Substitutions in an antibody Fv against Gluconobacter japonicus TonB

A tryptophan on a helix, near a strand bearing both hydrophobic and basic side chains, was the most distinctive residue of this site on the energy transducer TonB from Gluconobacter japonicus. All structures and binding outcomes here were computed, and none was measured.

Target sequence: MACVCLMQVLGGFWYFHHQNDSRANRRASINWALTPAMKYPKNLLLRQVQDRVSLTCQVDPTGYAHGCHITDGRYMEFNQTALVFVEHAIFNPALQNGHPVKDDHYTLHINFRVK

Starting Fv: VH: EVQLVESGGGLVQPGGSLRLSCAASGFTLSDSQMNWVRQAPGKGLEWVGEIRHDFPEVTTHYAESVKGRFTISRDDSKNSLYLQMNSLKTEDTAVYYCARVEFAVSGPGSNSFTLDPWGQGTTVTVSS VL: DIVMTQTPLSLSVTPGQPASISCKSSQSLLSNGRNNFFNWVLQKPGQSPQRLIYEASNRASGVPDRFSGSGSGTDFTLKISRVEAEDVGVYYCMQLLELLTFGQGTKLEIK

Predicted structure:
Amino acid sequence: MACVCLMQVLGGFWYFHHQNDSRANRRASINWALTPAMKYPKNLLLRQVQDRVSLTCQVDPTGYAHGCHITDGRYMEFNQTALVFVEHAIFNPALQNGHPVKDDHYTLHINFRVK
Amino acid sequence: EVQLVESGGGLVQPGGSLRLSCAASGFTLSDSQMNWVRQAPGKGLEWVGEIRHDFPEVTTHYAESVKGRFTISRDDSKNSLYLQMNSLKTEDTAVYYCARVEFAVSGPGSNSFTLDPWGQGTTVTVSS
Amino acid sequence: DIVMTQTPLSLSVTPGQPASISCKSSQSLLSNGRNNFFNWVLQKPGQSPQRLIYEASNRASGVPDRFSGSGSGTDFTLKISRVEAEDVGVYYCMQLLELLTFGQGTKLEIK
């Protein structure tokens, strides 16, 4: 069942033991325990280049991102890093009355900073 | 320059109400997860609640000590965060801070969540 | 909720001497086998809290080299190699893996 898989995948995980929890409304969010870390592009790290990258995606009810695009960002290497990250991210899907639904407007802001 | 400024603190009697404001500049507040954190006199930091983007409506979470009495909201047109405090108790006496959750990628592949910036705080005193 | 336990709660140090603060979490804060969602925060007298160490070991901008963080999973340590008068304040550990929680704080004073 999906609940059992979420338990295994999330690690030291949260059990839903109230009926109210199954009626939760929430937006999609990245499952940080399961999502590979984003890496600073080496050439930009060596040059000490910094930027803030913003992107938006749709997140499907199974927890995967689609249709991602950069909404703000000055360097192609940072932008590509962010897109690769989010396209491989595992999401906790959006919930409407406790049921997985698509989130049409997931937004992520990433600060690439040296130090 | 990213900055948060709280206001609206003051003296109020038990059972009263007060609304705190947190004005953001240098970033779009609605794009960020925000927290309220308080500090009672001589005590440590205590989380009060959070607000974040959620479909179909904004989702908030609260510490058990304030659930049902406090409400976090925001006004996107004013780039401001609010804490509505009702049925105030003497144990709600504290300095109240707003703080932004920041996701950062730094150094040789470090991913992190931090609270940056913090506001300067606004003082709420609940006493007879 | 993830419980954060700091020791000691108070520390009085002669200037120039080292200081060490421990923080233990009730659950692992390690994400993806690599990133600890753990921070140290400093509140100087009369000021708001400010970021000190992020991801367990990285100094925030403007933090002197005498500060270092270490640890992973459930056990974390903040060290000050040579305490200076400007280091007085209360040090908090905190986690952002789940709903935000703080340690009790460690008050650092100068003898």
């Amino acid at each position: 069942m999906a609940c059992v898989c979420l338990m295994q995948v999330l690690g030291g995980f949260w059990y839903f033991h109230h009926q109210n929890d199954s009626r939760a409304n929430r937006r999609a969010s990245i499952n940080w325990a399961l999502t590979p870390a984003m890496k600073y592009p080496k050439n930009l790290l060596l040059r000490q280049v910094q930027d803030r990258v913003s992107l938006t995606c749709q997140v499907d009810p199974t927890g995967y991102a689609h249709g991602c695009h950069i909404t703000d960002g000055r360097y192609m290497e940072f932008n590509q890093t962010a897109l690769v990250f989010v396209e491989h991210a595992i999401f906790n899907p959006a919930l409407q009355n406790g049921h997985p639904v698509k989130d049409d407007h997931y937004t992520l802001h990433i600060n690439f900073r040296v130090k | 320059e990213v900055q948060l400024v709280e206001s609206g603190g003051g003296l109020v009697q038990p059972g009263g109400s007060l609304r705190l404001s947190c004005a953001a500049s240098g970033f779009t507040l609605s794009d960020s997860q925000m927290n309220w954190v308080r500090q009672a006199p001589g005590k440590g930091l205590e989380w009060v609640g959070e607000i974040r983007h959620d479909f179909p409506e904004v989702t908030t979470h609260y510490a058990e000590s304030v659930k049902g009495r406090f409400t976090i909201s925001r006004d996107d047109s004013k780039n401001s965060l609010y804490l509505q405090m009702n049925s105030l108790k003497t144990e709600d006496t504290a300095v109240y801070y707003c703080a932004r959750v920041e996701f950062a990628v730094s150094g040789p592949g470090s991913n992190s969540f931090t609270l940056d910036p913090w506001g300067q705080g606004t003082t709420v005193t609940v006493s007879s | 909720d993830i419980v954060m336990t700091q020791t000691p709660l108070s520390l009085s140090v002669t200037p120039g001497q080292p200081a060490s603060i421990s923080c233990k979490s009730s659950q692992s804060l390690l994400s993806n086998g690599r990133n600890n969602f753990f921070n140290w925060v400093l509140q100087k007298p009369g000021q708001s809290p400010q970021r000190l160490i992020y991801e367990a070991s990285n100094r925030a901008s403007g933090v002197p080299d005498r500060f270092s963080g270490s640890g992973s999973g459930t056990d974390f340590t903040l060290k000050i190699s040579r305490v200076e008068a400007e280091d007085v304040g209360v040090y908090y550990c905190m986690q952002l893996l789940e709903l935000l929680t703080f340690g009790q704080g460690t008050k650092l004073e100068i003898k």

Residues were numbered sequentially along each chain, without an antibody numbering scheme. In the starting model, CDR-H3 ran along the target strand, pairing backbone to backbone with its Asn111 and Arg113. CDR-L1 met the helix carrying target Trp32, and CDR-H2 lay against target Arg27. Each variant was made from, and compared with, the best design so far, called the baseline.

1. Under heavy-chain V105M, interaction with the target was predicted to be disfavoured. This CDR-H3 valine had sat among target Met38, Tyr40, Ile110 and Phe112, with its backbone hydrogen-bonded to target Asn111 and Arg113. The variant could not be placed reliably, so its contacts were unknown. A short, beta-branched side chain suits a strand, and the longer methionine may have been hard to fit without disturbing that pairing.

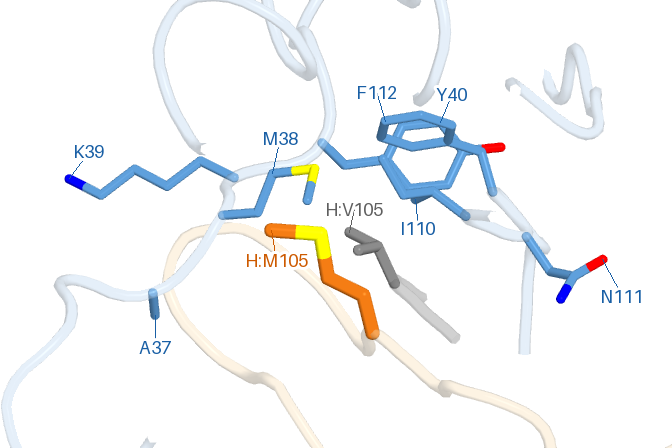
Heavy-chain V105M is laid onto the earlier pose, with the old side chain in gray, the new one in orange, and target residues including Met38, Tyr40, Ile110 and Phe112 in blue. Dashes in these pictures mark polar contacts in a single prediction; the description keeps to bonds found in a majority of the models.

2. When heavy-chain F55V and E102R were made together, the Fv was expected to bind worse. In CDR-H2, Phe55 had rested on target Arg27, while Glu102 of CDR-H3 had formed a hydrogen bond to target Asn111 and a salt bridge to target Arg113. No dependable model of the new complex emerged. Reversing a charge beside an arginine plausibly turned attraction into repulsion, but the effects of the substitutions could not be separated.

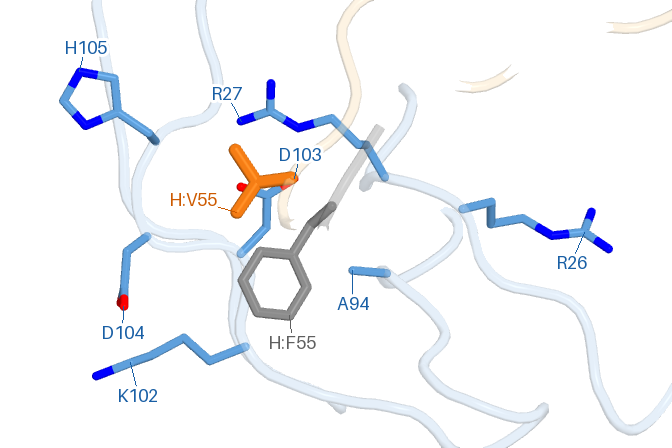
Heavy-chain F55V is laid onto the earlier pose near target Arg26, Arg27 and His105.

3. In this Fv, light-chain F37L reduced predicted binding. The CDR-L1 phenylalanine had lain against target Trp32, and with leucine the binding geometry became uncertain. Leucine is hydrophobic too, but it lacks a flat aromatic face, which the indole probably preferred on this side.

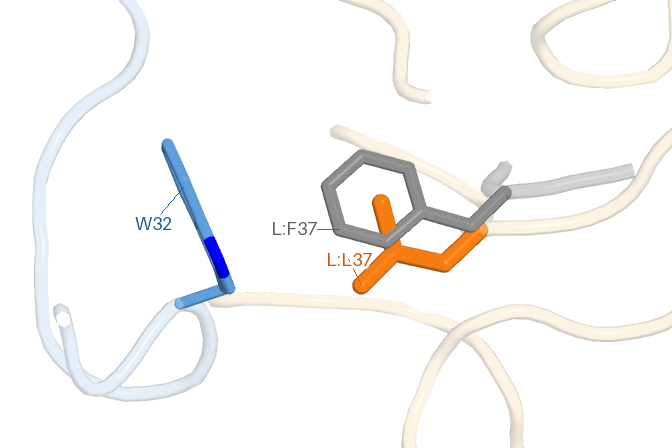
Light-chain F37L is shown beside target Trp32.

4. For heavy-chain F55V with N111A, the computed result was a setback. The phenylalanine had contacted target Arg27. The CDR-H3 asparagine had nestled against target Ala37 and Met38 and hydrogen-bonded to the latter's backbone, which an alanine side chain cannot do. That loss was a reasonable suspect, although with paired substitutions and no trustworthy pose, the cause stayed open.

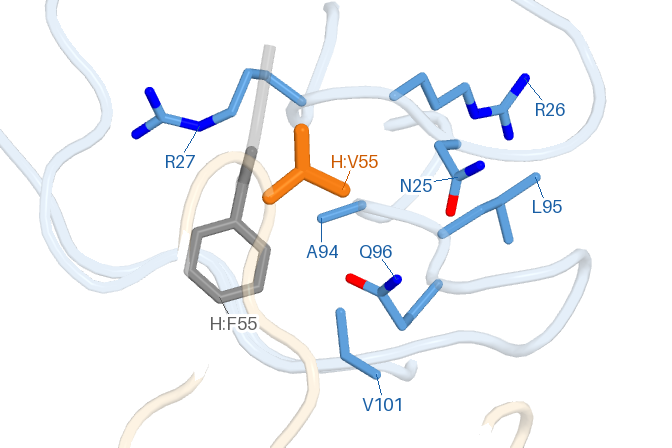
Heavy-chain F55V is shown with target residues including Asn25, Arg26 and Arg27.

5. Carrying heavy-chain V105Y, the modelled complex appeared less stable than the baseline. As with methionine, no convincing arrangement replaced the valine's fit among target Met38, Tyr40, Ile110 and Phe112. A flexible chain and a rigid ring had now both fared poorly, suggesting that space beside the paired backbones was limited.

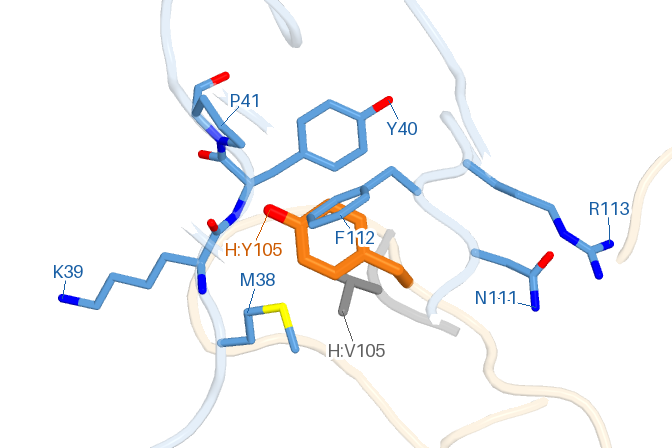
Heavy-chain V105Y is laid onto the earlier pose among target Met38, Tyr40, Phe112 and their neighbours.

6. Under heavy-chain F55D, interaction was predicted to be strongly favoured, and this variant became the baseline. Whereas phenylalanine had pressed against target Arg27, aspartate only grazed it. The Fv shifted, bringing heavy-chain His53 onto target His109 and taking heavy-chain Arg100 away from the like charge of target Arg52. A small acidic residue probably suited the arginine-bearing target loop better than a hydrophobic one. It made no salt bridge, however, and its own contacts did not explain so large a gain.

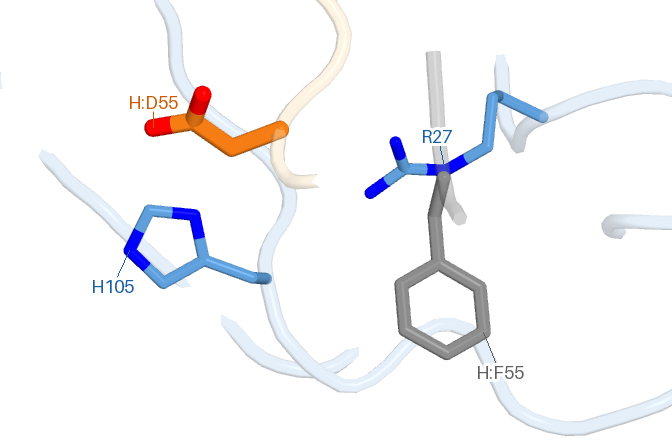
Heavy-chain F55D is shown near target Arg27 and His105, with the old binder laid onto the new pose.

7. In this background, heavy-chain F113L left predicted binding about the same, and the baseline stood. Leucine at this CDR-H3 position lay against target Trp32, as phenylalanine had. Heavy-chain Phe103 also reached target Phe85, and light-chain Leu97 met target Trp32 and Ala33, without net benefit. This contact with the tryptophan apparently did not require a ring.

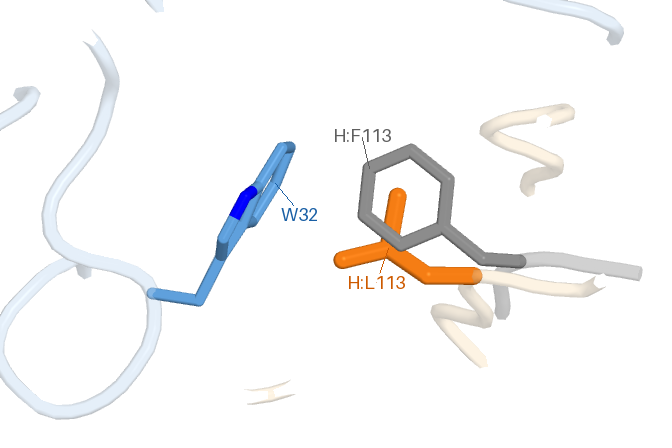
Heavy-chain F113L is shown beside target Trp32.

8. When light-chain F37Y was made, the Fv was expected to bind far worse. Phenylalanine had contacted target Trp32, whereas the tyrosine variant could not be positioned with any confidence. Since tyrosine adds only a hydroxyl, that group may have lacked room or a polar partner among the side chains then surrounding the tryptophan.

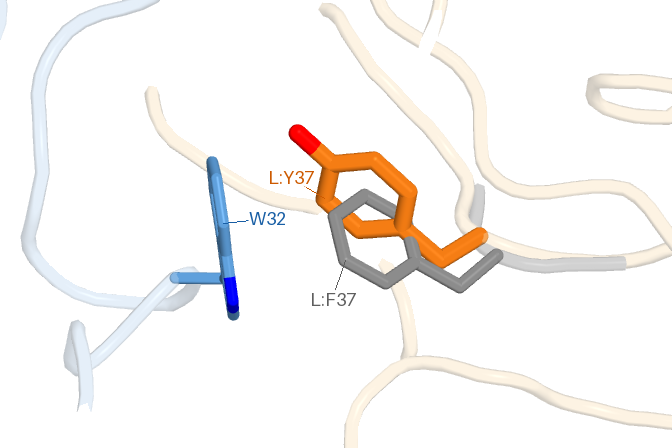
Light-chain F37Y is shown beside target Trp32.

9. Heavy-chain F113L with T114Y amounted to a computed improvement, and both were carried forward. Leucine preserved the contact with target Trp32, while tyrosine hydrogen-bonded to target Arg113 from a CDR-H3 position where threonine had made no consistent contact. Heavy-chain Ser106 gained a bond to that arginine's backbone, and heavy-chain Phe103 met target Phe85. Against this, heavy-chain His53 left target His109 and heavy-chain Arg100 again approached target Arg52. Because F113L alone had been neutral, the gain pointed to the tyrosine's longer reach, possibly helped by the leucine.

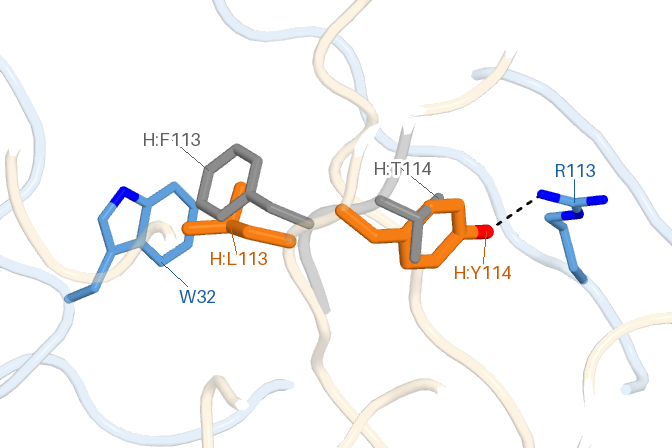
Heavy-chain F113L and T114Y are shown with target Trp32 and Arg113.

10. With heavy-chain P108E and light-chain N35I, the modelled complex looked less stable than the baseline. The proline had shared a backbone hydrogen bond with target Tyr40, but glutamate merely brushed target Val114. Isoleucine settled on target Ala37, which asparagine had hardly reached. The pose moved, adding CDR-H2 contacts with target Asn25 and Arg27 but placing heavy-chain Asp54 near the like charge of target Asp103. Target Arg113 lost its salt bridge with heavy-chain Glu102 and its hydrogen bond with heavy-chain Ser106. Proline may have held CDR-H3 in shape, though neither substitution was tried alone.

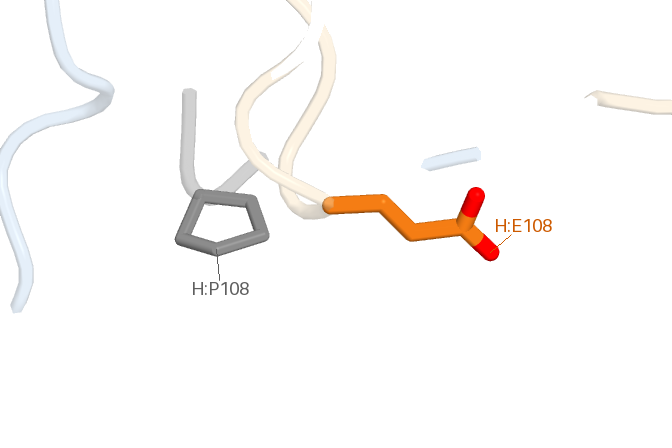
Heavy-chain P108E is shown with the old binder laid onto the new pose and no target residue near enough to draw.

11. Under heavy-chain S106Y, interaction was predicted to be favoured, and the substitution joined the baseline. Serine had hydrogen-bonded to the backbone of target Arg113, whereas tyrosine lay against both that residue and target Lys115. Heavy-chain Gly107 regained its backbone pairing with target Arg113. Arginine and lysine offer an aromatic ring long aliphatic stems as well as positive charge. This probably outweighed the loss of packing between heavy-chain Glu102 and target Asn111, and of the bond from light-chain Tyr54 to the backbone of target Lys115.

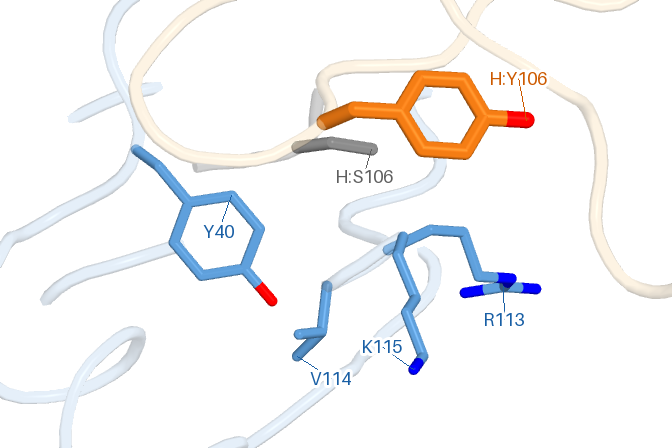
Heavy-chain S106Y is shown with target Tyr40, Arg113, Val114 and Lys115.

12. When heavy-chain V105Y and N111W were combined, the Fv was expected to bind far worse. Valine had contacted target Met38 and Phe112 while pairing with the strand, and asparagine had bonded to the backbone of target Met38. The variant yielded no credible pose. Putting large rings at both positions probably crowded that methionine. V105Y had already been unfavourable on an earlier baseline, but the share due to N111W was unknown.

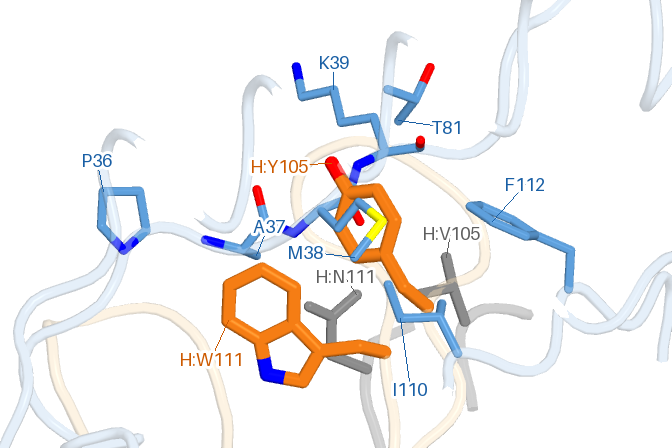
Heavy-chain V105Y and N111W are laid onto the earlier pose near target Ala37, Met38, Ile110 and Phe112.

13. In this Fv, heavy-chain G107K lowered predicted binding. The glycine's backbone hydrogen bond with target Arg113 disappeared, and lysine made only glancing contact with target Tyr40, Leu45 and Arg113. The pairing may have depended on a conformation that glycine adopts most easily, and an extra positive charge near the arginine was unlikely to help.

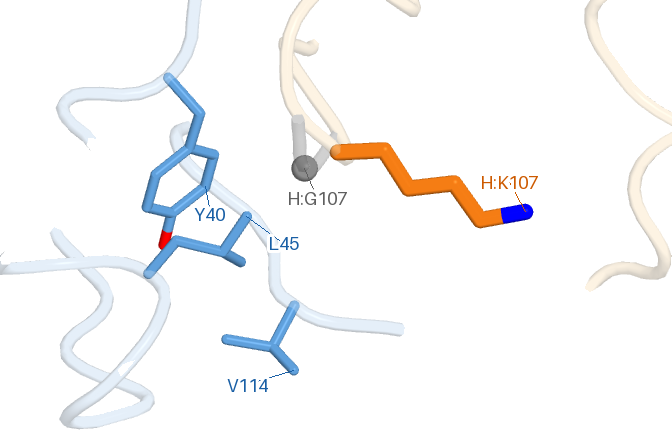
Heavy-chain G107K is shown with target Tyr40, Leu45 and Val114.

14. For light-chain F37Y on the current baseline, the computed result was an improvement, and it was kept. Tyrosine lay against target Trp32 as phenylalanine had, and light-chain Asn35 closed onto target Ala37. The same substitution had fared far worse in variant 8, before heavy-chain F113L, T114Y and S106Y were present. Since heavy-chain position 113 also touched the tryptophan, the smaller leucine there may have made room for the hydroxyl. The contacts alone did not establish which change caused the reversal.

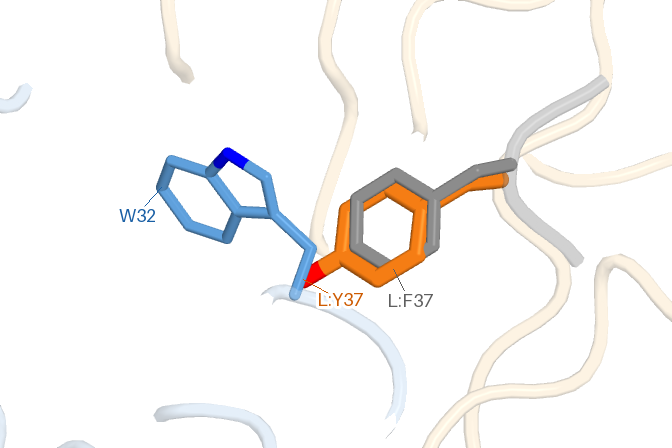
Light-chain F37Y is shown next to target Trp32.

15. Carrying heavy-chain G107P, the modelled complex appeared less stable than the baseline. Proline made real contact with target Tyr40, Leu45 and Val114 but, having no amide hydrogen, gave up the glycine's backbone bond with target Arg113. Among other rearrangements, heavy-chain Glu102 switched its salt bridge from target Arg52 to Arg113, and heavy-chain Asn111 exchanged packing against target Met38 for Trp32. Taken with the lysine result, this suggested that backbone pairing mattered more here than added side-chain contact.

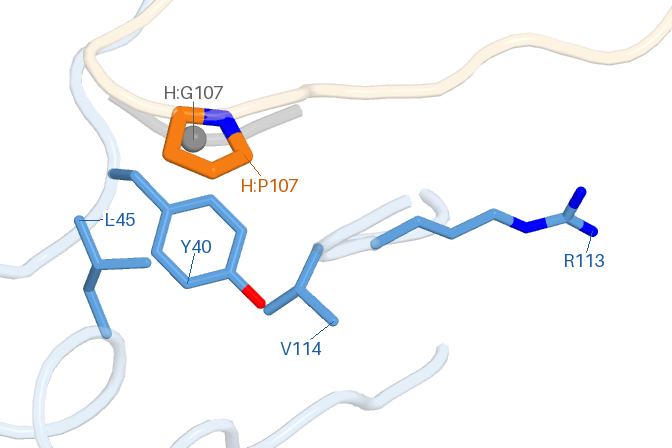
Heavy-chain G107P is shown with target Tyr40, Leu45, Arg113 and Val114.

16. Under heavy-chain H53N, interaction was predicted to be essentially unaffected, and histidine was retained. It had hydrogen-bonded to the backbone of target Thr107, which the shorter asparagine scarcely reached. This CDR-H2 bond presumably contributed little, perhaps because water could readily take its place.

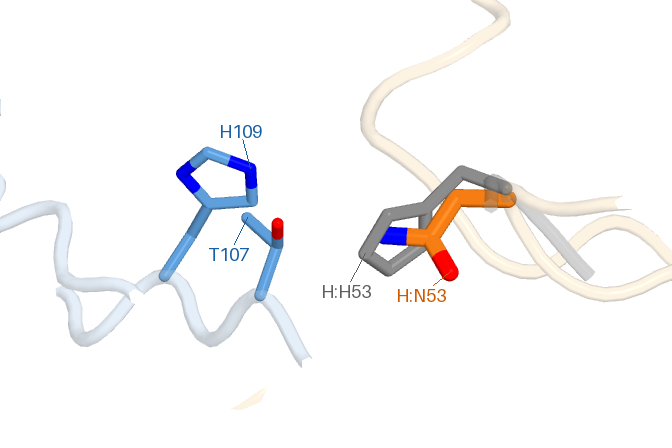
Heavy-chain H53N is shown with target Thr107 and His109.

17. When heavy-chain L113Q and light-chain Y54F were made, the Fv was expected to bind about equally well, and neither was adopted. Glutamine maintained the leucine's contact with target Trp32, while the framework phenylalanine lost the tyrosine's already marginal touch on target Lys115. Heavy-chain Arg100 and Glu102 both traded target Arg52 for Arg113, moving a repulsion and a salt bridge together. CDR-L1 gained contact with target Thr35 and lost it with Ala37. Both positions seemed tolerant, although opposing effects could have cancelled.

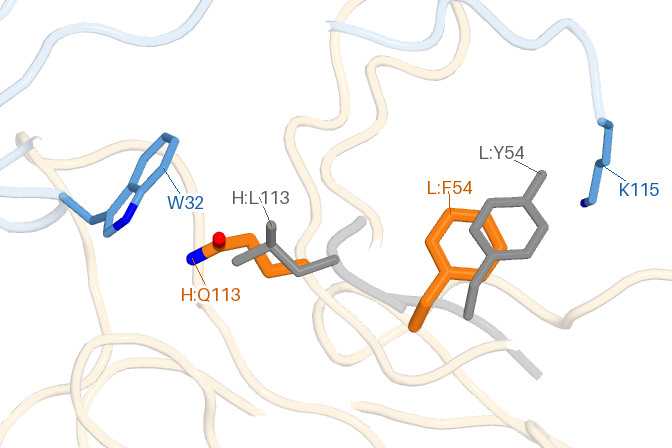
Heavy-chain L113Q and light-chain Y54F are shown with target Trp32 and Lys115.

The best design overall was variant 14, carrying heavy-chain F55D, S106Y, F113L and T114Y with light-chain F37Y. Its interface was modelled with confidence, and its predicted binding was far better than that of the starting Fv.

Final Fv: VH: EVQLVESGGGLVQPGGSLRLSCAASGFTLSDSQMNWVRQAPGKGLEWVGEIRHDDPEVTTHYAESVKGRFTISRDDSKNSLYLQMNSLKTEDTAVYYCARVEFAVYGPGSNSLYLDPWGQGTTVTVSS VL: DIVMTQTPLSLSVTPGQPASISCKSSQSLLSNGRNNYFNWVLQKPGQSPQRLIYEASNRASGVPDRFSGSGSGTDFTLKISRVEAEDVGVYYCMQLLELLTFGQGTKLEIK

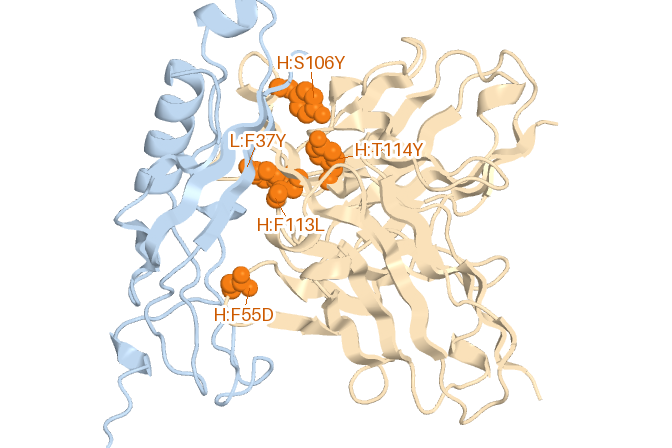
The whole final complex is shown with the target in pale blue, the Fv in pale orange and the side chains that differ from the start as orange spheres.

Above all, the predictions favoured a CDR-H3 paired with the backbone of target Asn111 and Arg113. On the heavy chain, that meant Phe103 against the hydrophobic surface, a compact valine at 105, an aromatic ring at 106 and glycine at 107. Tyrosine at 114 and retention of Glu102, Pro108 and Asn111 on the same chain were also supported, though only by paired substitutions. Near target Arg27, aspartate was much preferred to phenylalanine at heavy-chain 55.

Around target Trp32, the models favoured an aromatic residue at light-chain 37, with tyrosine preferred only after CDR-H3 had changed, while heavy-chain 113 accepted phenylalanine, leucine and apparently glutamine. They argued against leucine at light-chain 37, bulk at heavy-chain 105, probably any added positive charge near target Arg113, and side-chain contacts gained at the cost of backbone pairing.